# Mutating a nanobody against acyl carrier protein

The target is acyl carrier protein from Cyanobacteriota.

Target sequence: MNTFESIQNTIYDVILMVIPYIEPEELQEDTDIFSLGLDSVNAMRLILHLQTEFGIGFGTADINFENFKTIANIARTVEQKVMLEMVSV

Starting nanobody, numbered sequentially along the chain: QVQLQESGGGLVQAGGSLRLSCKASGIILSRFVNTWYRQAPGKERELVALIIRRGIIITVDSVKGRFTISRDNVQNTVYLEMNNLKPEDTAVYYCNAKDGALGLDYWGQGTQVTVSS

Backbone model:
């Protein structure tokens, strides 16, 4: 399993934990998770769990509908943040 | 007080192997994302490999297949096993432990790895 797939699988698990009423069959890598009922409270919980799981910090430029719309988009954002965190001190 | 201490660096010929260790005190490493970074002379610090809390490993392409990160939770130690070393791997290697939600970011002092041709 490649790195990106591993990131996606972790995000999948976190989403199901944060939003337990989502049926696993409904959630694919390209599913619009806001259409599944991700509200602002659960979005905050998702952000915090991802920051813990991946050891990253999301800034205001990272937190937007497009970046968090799907597992694939979140995974790209996470991968970029992981790589960018290494550049600063 | 939190301390990360790297060891295992040194001088090695190209094609050789080294194992770096990072022992922690004051924190439990498995509660953090554990990362090895390196910084070559005149270059910016770059990520080498990391292991997230769930044990998933992310390794940069330039060292994939040659370097392996692992964690020993009993010894509270993270390792970087480096095989088939090349001169471009020459750098100071740093151990890091991060919790992004809490804004915690702990660094070791670094250990020098020098690979001669």
């Amino acid at each position: 399993m490649n790195t990106f797939e591993s990131i996606q699988n972790t995000i999948y698990d976190v989403i199901l934990m944060v939003i337990p009423y989502i049926e696993p069959e409904e959630l694919q890598e390209d599913t619009d998770i806001f259409s599944l009922g991700l509200d602002s409270v659960n979005a905050m919980r998702l952000i915090l769990h991802l920051q813990t799981e991946f050891g990253i910090g999301f800034g205001t430029a990272d937190i937007n509908f497009e970046n968090f719309k799907t597992i694939a988009n979140i995974a790209r954002t996470v991968e970029q943040k992981v790589m960018l965190e290494m550049v600063s001190v | 007080q939190v301390q990360l201490q790297e060891s295992g660096g040194g001088l090695v010929q190209a094609g050789g192997s080294l194992r770096l260790s990072c022992k922690a005190s004051g924190i439990i490493l498995s509660r953090f994302v554990n990362t090895w970074y390196r910084q070559a002379p005149g270059k910016e610090r770059e990520l080498v490999a990391l292991i997230i809390r769930r044990g998933i490993i992310i390794t940069v392409d330039s060292v994939k297949g040659r370097f392996t990160i692992s964690r020993d939770n009993v010894q509270n130690t993270v390792y970087l096993e480096m095989n088939n070393l090349k001169p471009e791997d020459t750098a100071v290697y740093y151990c890091n432990a991060k919790d992004g939600a809490l804004g915690l970011d702990y660094w070791g002092q670094g250990t020098q790895v020098t690979v001669s041709s």

All structures and binding outcomes here are computer predictions, not measurements.

## 1. Positions 52 and 54

Problem: What happens when we mutate the nanobody's Ile52 to Phe and Arg54 to Leu, both in CDR2?

Solution: Predicted affinity increases, making this the working design. Ile52 touched target Phe54; the larger Phe also reaches target Val82, plausibly filling a hydrophobic patch better. Leu54 gives up arginine's salt bridge to target Asp13. The pose shifts, and nanobody Tyr37 gains a hydrogen bond to target Met86's backbone. Neither mutation can be credited alone.

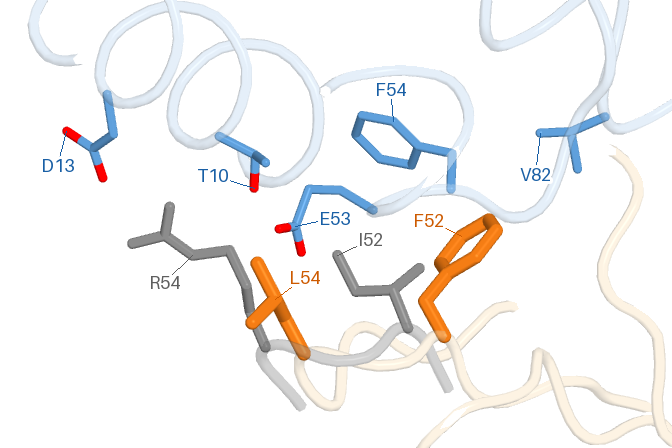
Ile52 to Phe and Arg54 to Leu near target Asp13, Glu53, Phe54 and Val82, with old side chains gray, new ones orange and target residues blue. In every panel, a dashed line is a polar contact in that particular model; the text goes by what most predictions agree on, which may be fewer bonds.

## 2. Positions 52 and 56

Problem: What about Phe52 to Leu with Ile56 to Thr in CDR2?

Solution: Predicted affinity decreases. Leu52 keeps target Phe54 and picks up Thr10, but loses Val82. Thr56's new hydrogen bond to target Thr10 apparently cannot compensate.

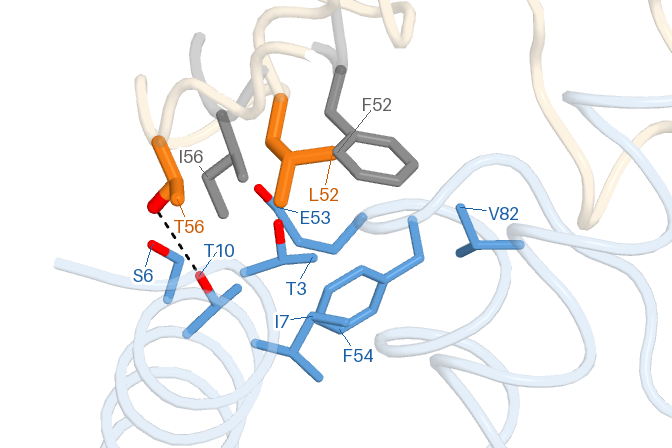
Phe52 to Leu and Ile56 to Thr near target Ser6, Thr10, Phe54 and Val82.

## 3. Positions 52 and 54

Problem: How do Phe52 to Met and Leu54 to Arg fare?

Solution: Predicted affinity stays about level, so the working design stands. Arg54 forms salt bridges with target Asp13 and Glu53, while Met52 loses target Val82. The gain and loss may cancel.

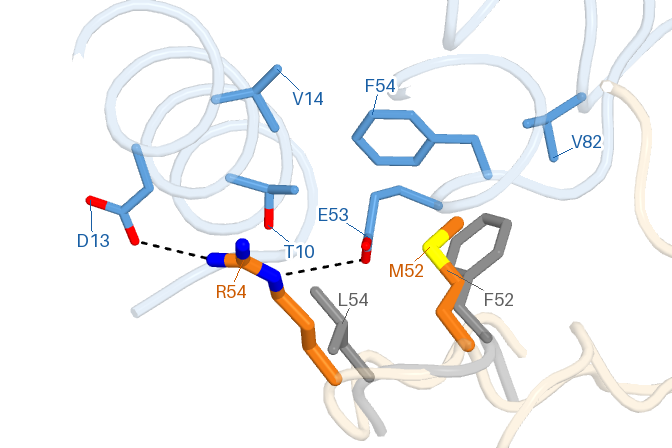
Phe52 to Met and Leu54 to Arg near target Asp13, Glu53, Phe54 and Val82.

## 4. Positions 54 and 58

Problem: Suppose Leu54 to Arg comes with Ile58 to Lys, also in CDR2?

Solution: Predicted affinity decreases sharply, and no reliable pose emerges. Arg54 was tolerated in design 3, so suspicion falls on the charged lysine, which replaces a hydrophobic side chain resting against target Thr3.

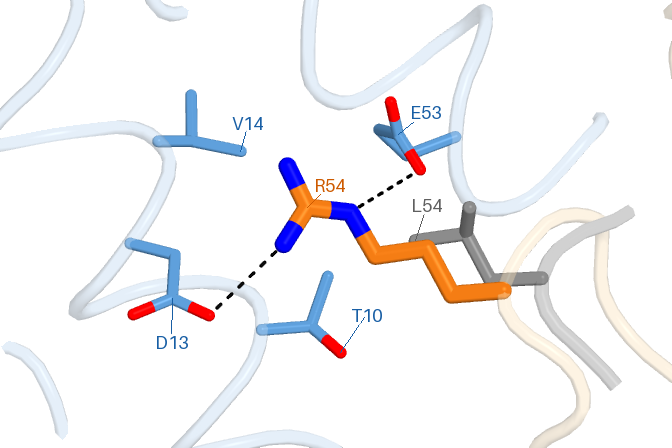
Leu54 to Arg near target Thr10, Asp13 and Glu53.

## 5. Positions 33 and 57

Problem: What follows from Val33 to Ser in CDR1 and Ile57 to Arg in CDR2?

Solution: There is a large decrease in predicted affinity, with no dependable complex. Val33 lay against target Met86, a greasy partner that may suit polar serine poorly. Ile57 only grazed target Thr3, though its replacement could also matter.

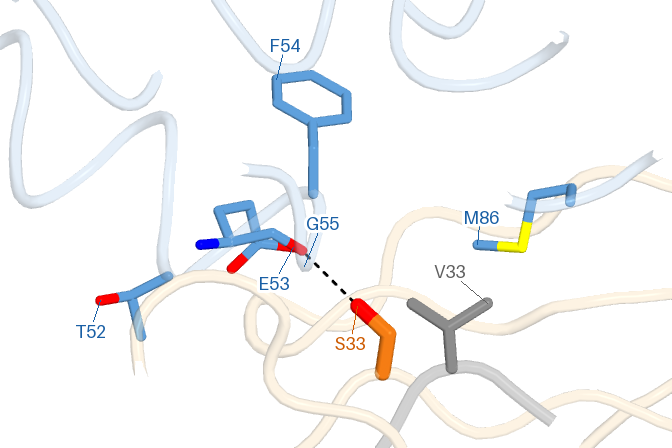
Val33 to Ser near target Phe54, Gly55 and Met86.

## 6. Positions 52 and 53

Problem: How does CDR2 respond to Phe52 to Ala and Arg53 to Tyr?

Solution: Predicted affinity decreases steeply, leaving the pose uncertain. Alanine is probably too short to cover target Phe54 and Val82. Arg53, which leaned on target Thr52, changes too, so blame may be shared.

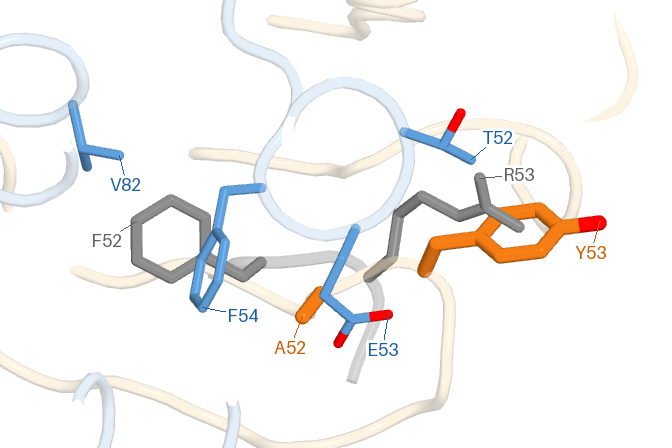
Phe52 to Ala and Arg53 to Tyr near target Thr52, Glu53, Phe54 and Val82.

## 7. Positions 33 and 100

Problem: What do Val33 to Trp and, in CDR3, Gly100 to Tyr do?

Solution: They greatly decrease predicted affinity, and the nanobody cannot be placed reliably. Val33 touched target Met86, and Gly100 shared a backbone hydrogen bond with target Gly55. Such close quarters may leave no room for aromatic rings.

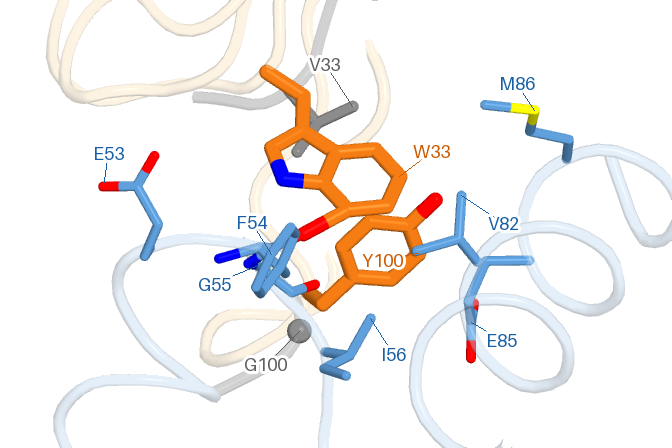
Val33 to Trp and Gly100 to Tyr near target Phe54, Gly55 and Met86.

## 8. Positions 57 and 58

Problem: What if we mutate Ile57 to Thr and Ile58 to Lys?

Solution: Predicted affinity decreases heavily, without a trustworthy pose. Both isoleucines lay by target Thr3, with Ile58 making the firmer contact. Lys58 also appeared in design 4, which strengthens the case against it without isolating it.

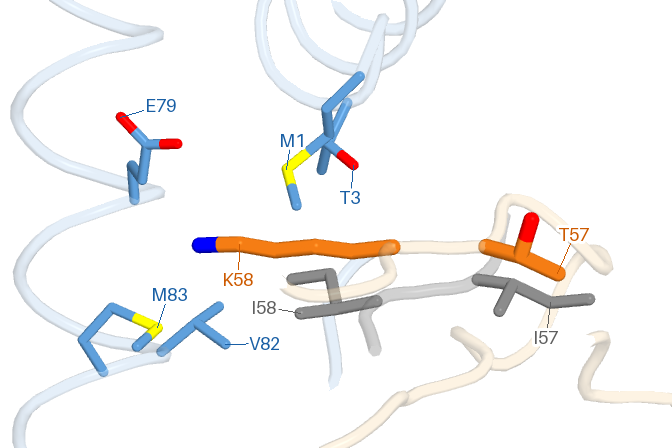
Ile57 to Thr and Ile58 to Lys near target Met1, Thr3 and Val82.

## 9. Positions 52 and 54

Problem: Where do Phe52 to Met and Leu54 to Trp take us?

Solution: To a large decrease in predicted affinity and an unresolved pose. Design 3 differs only in having Arg54, which points to tryptophan. Its rigid, uncharged bulk may fit badly beside target Glu53.

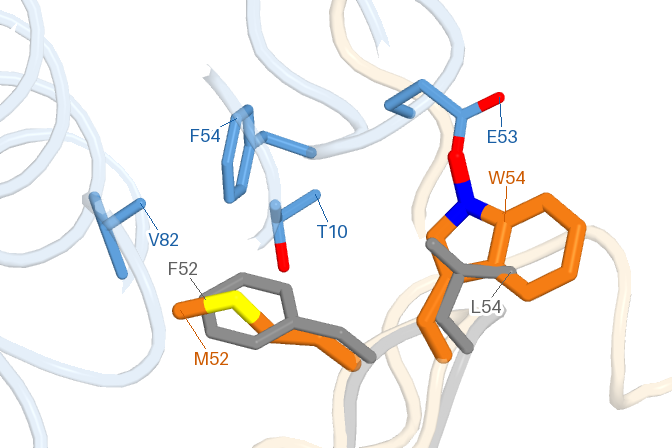
Phe52 to Met and Leu54 to Trp near target Thr10, Glu53, Phe54 and Val82.

## 10. Positions 53 and 56

Problem: What is the effect of Arg53 to Tyr with Ile56 to Pro?

Solution: Predicted affinity decreases. Tyr53 keeps target Thr52 and adds packing and a backbone hydrogen bond with Glu53. Pro56, however, only brushes target Ser6, where isoleucine sat snugly, and nanobody Gly100 loses its bond to target Gly55. These losses may outweigh the gains.

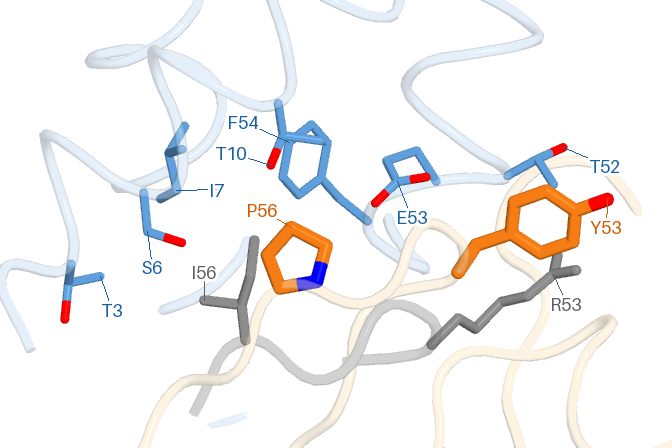
Arg53 to Tyr and Ile56 to Pro near target Ser6, Thr10, Thr52 and Glu53.

## 11. Positions 99 and 101

Problem: How does CDR3 take Asp99 to Ile and Ala101 to Ile?

Solution: The pair decreases predicted affinity. Ile101 touches target Gln51 as alanine did, and position 99 loses only a faint contact with target Gly55. The contacts do not explain this result.

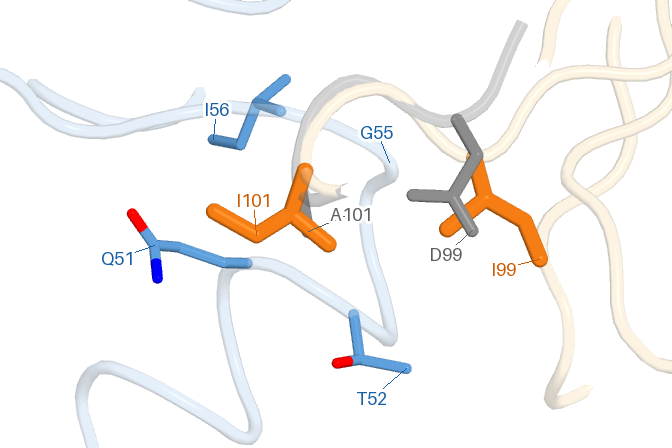
Asp99 to Ile and Ala101 to Ile near target Gln51, Thr52 and Gly55.

## 12. Positions 50 and 100

Problem: What comes of Leu50 to Trp in CDR2 with Gly100 to Thr?

Solution: Predicted affinity decreases drastically, and no convincing pose remains. Tryptophan may crowd target Met86, which Leu50 touched. Branched threonine may obstruct the backbone approach that glycine made to target Gly55.

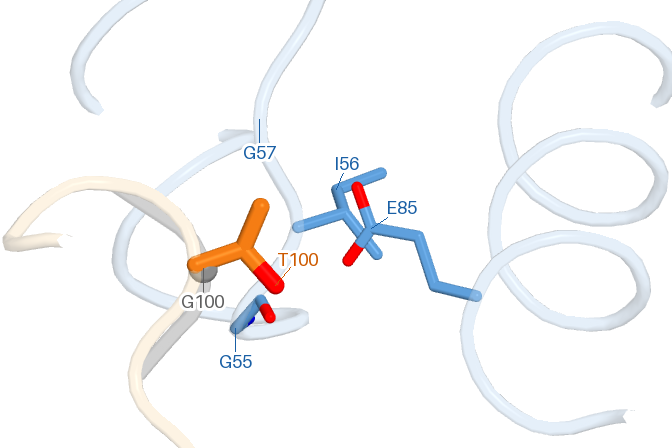
Gly100 to Thr, overlaid on the earlier design's pose, near target Gly55, Ile56 and Glu85.

## 13. Positions 52 and 57

Problem: What happens with Phe52 to Trp and Ile57 to Tyr?

Solution: A decrease in predicted affinity follows. Trp52 touches target Ile7 and Phe54 and hydrogen bonds to the latter's backbone, but loses Val82. Tyr57 stays peripheral, skimming target Ser6. Ring shape at 52 may matter more than size.

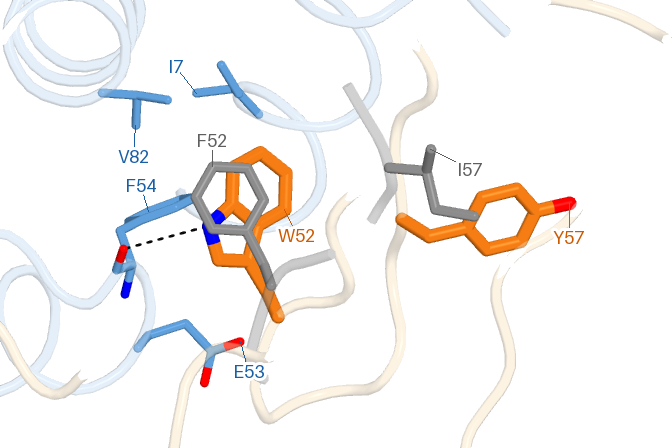
Phe52 to Trp and Ile57 to Tyr near target Ile7, Phe54 and Val82.

## 14. Positions 54 and 105

Problem: How about Leu54 to Arg with Asp105 to Asn in CDR3?

Solution: Predicted affinity increases greatly, and this becomes the working design. Leucine merely touched target Glu53; arginine forms salt bridges with Asp13 and Glu53 and lies against Thr10, now with nanobody Phe52 retained. Nanobody Lys98 pairs with target Glu85, and nanobody Gly100 switches its backbone bond from target Gly55 to Gln51. Position 105 makes no lasting contact either way, but removing its negative charge may help against this acidic target.

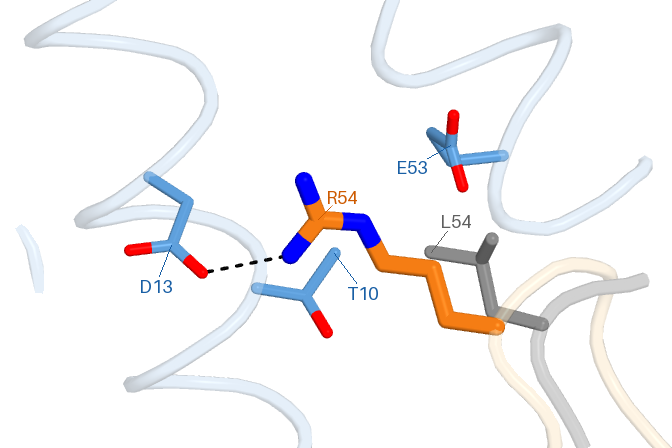
Leu54 to Arg near target Thr10, Asp13 and Glu53.

## 15. Positions 54 and 99

Problem: What results from Arg54 to Val and Asp99 to Gly?

Solution: Predicted affinity decreases sharply. Short, neutral valine loses both salt bridges and scarcely reaches target Thr10 and Glu53. Gly99 may also loosen CDR3, where Gly100 loses its bond to target Gln51.

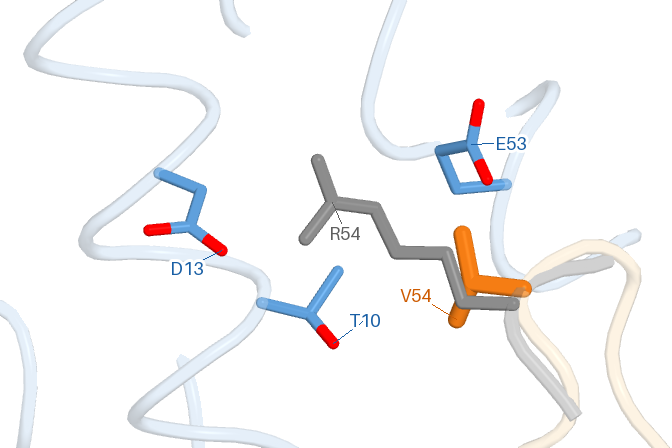
Arg54 to Val near target Thr10, Asp13 and Glu53.

## 16. Positions 54 and 98

Problem: What about Arg54 to Pro with Lys98 to Arg in CDR3?

Solution: The decrease in predicted affinity is large. Arg98 preserves the salt bridge to target Glu85, whereas Pro54 touches target Glu53 but forms no salt bridges. That makes position 54 the likelier cause.

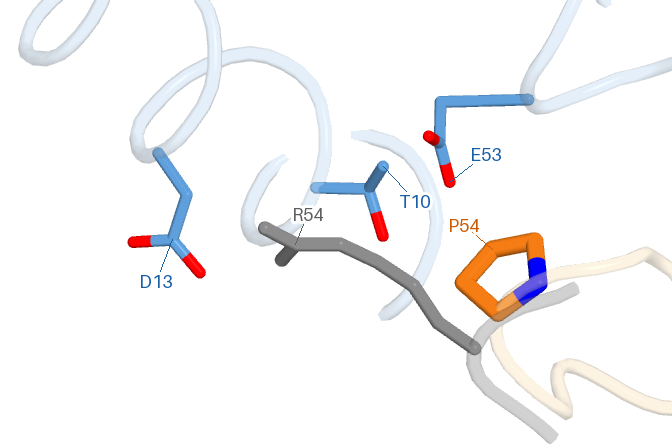
Arg54 to Pro near target Thr10, Asp13 and Glu53.

## 17. Positions 50 and 100

Problem: How do Leu50 to Phe and Gly100 to Asn fare?

Solution: Predicted affinity decreases steeply, with no credible pose. Phenylalanine may be too bulky for leucine's place against target Met86, and asparagine may disturb glycine's backbone bond to target Gln51. Either could be responsible.

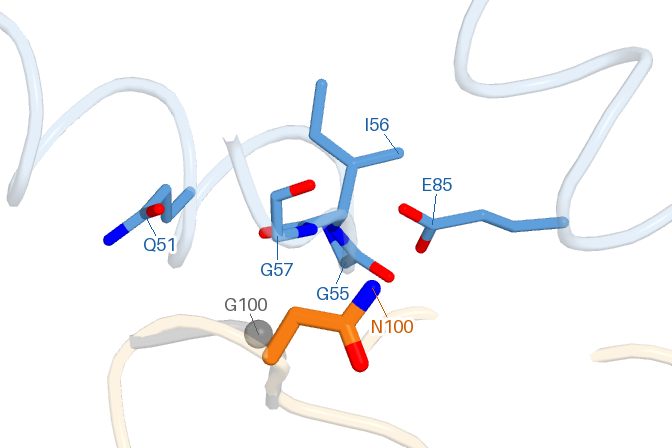
Gly100 to Asn, overlaid on the earlier design's pose, near target Gln51, Gly55 and Ile56.

## What this target wants

Design 14 is best overall, with predicted affinity far above the start and a moderately confident modelled interface. Its net mutations are Ile52 to Phe and Asp105 to Asn.

Final sequence: QVQLQESGGGLVQAGGSLRLSCKASGIILSRFVNTWYRQAPGKERELVALIFRRGIIITVDSVKGRFTISRDNVQNTVYLEMNNLKPEDTAVYYCNAKDGALGLNYWGQGTQVTVSS

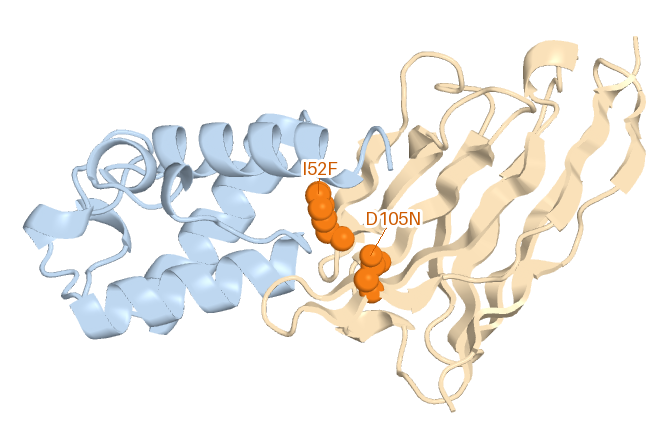
The final complex, with the target pale blue, the nanobody pale orange and side chains that differ from the start as orange spheres.

The predictions favor hydrophobic packing flanked by positive charge. Nanobody Phe52 spans the target's helical Phe54 and Val82, which Ile, Leu, Met and Trp did not. Nanobody Arg54 pairs with target Asp13 and Glu53, while nanobody Arg53 and Lys98 meet target Glu53 and Glu85, respectively. Neutral Asn105 may complement them.

Around this core, they favor keeping the nanobody's modest hydrophobic side chains: Val33 against target Phe54 and Gly55, Leu50 against Met86, Ile56 against Ser6 and Ile58 against Thr3. Framework Tyr37 holds target Met86, and nanobody Gly100 bonds backbone to backbone with target Gln51.

They disfavor Lys58, Ala52, Trp, Val or Pro at 54, aromatics at 33 or 50, and any tested replacement of Gly100. Because mutations came in pairs, most of these preferences remain inferences.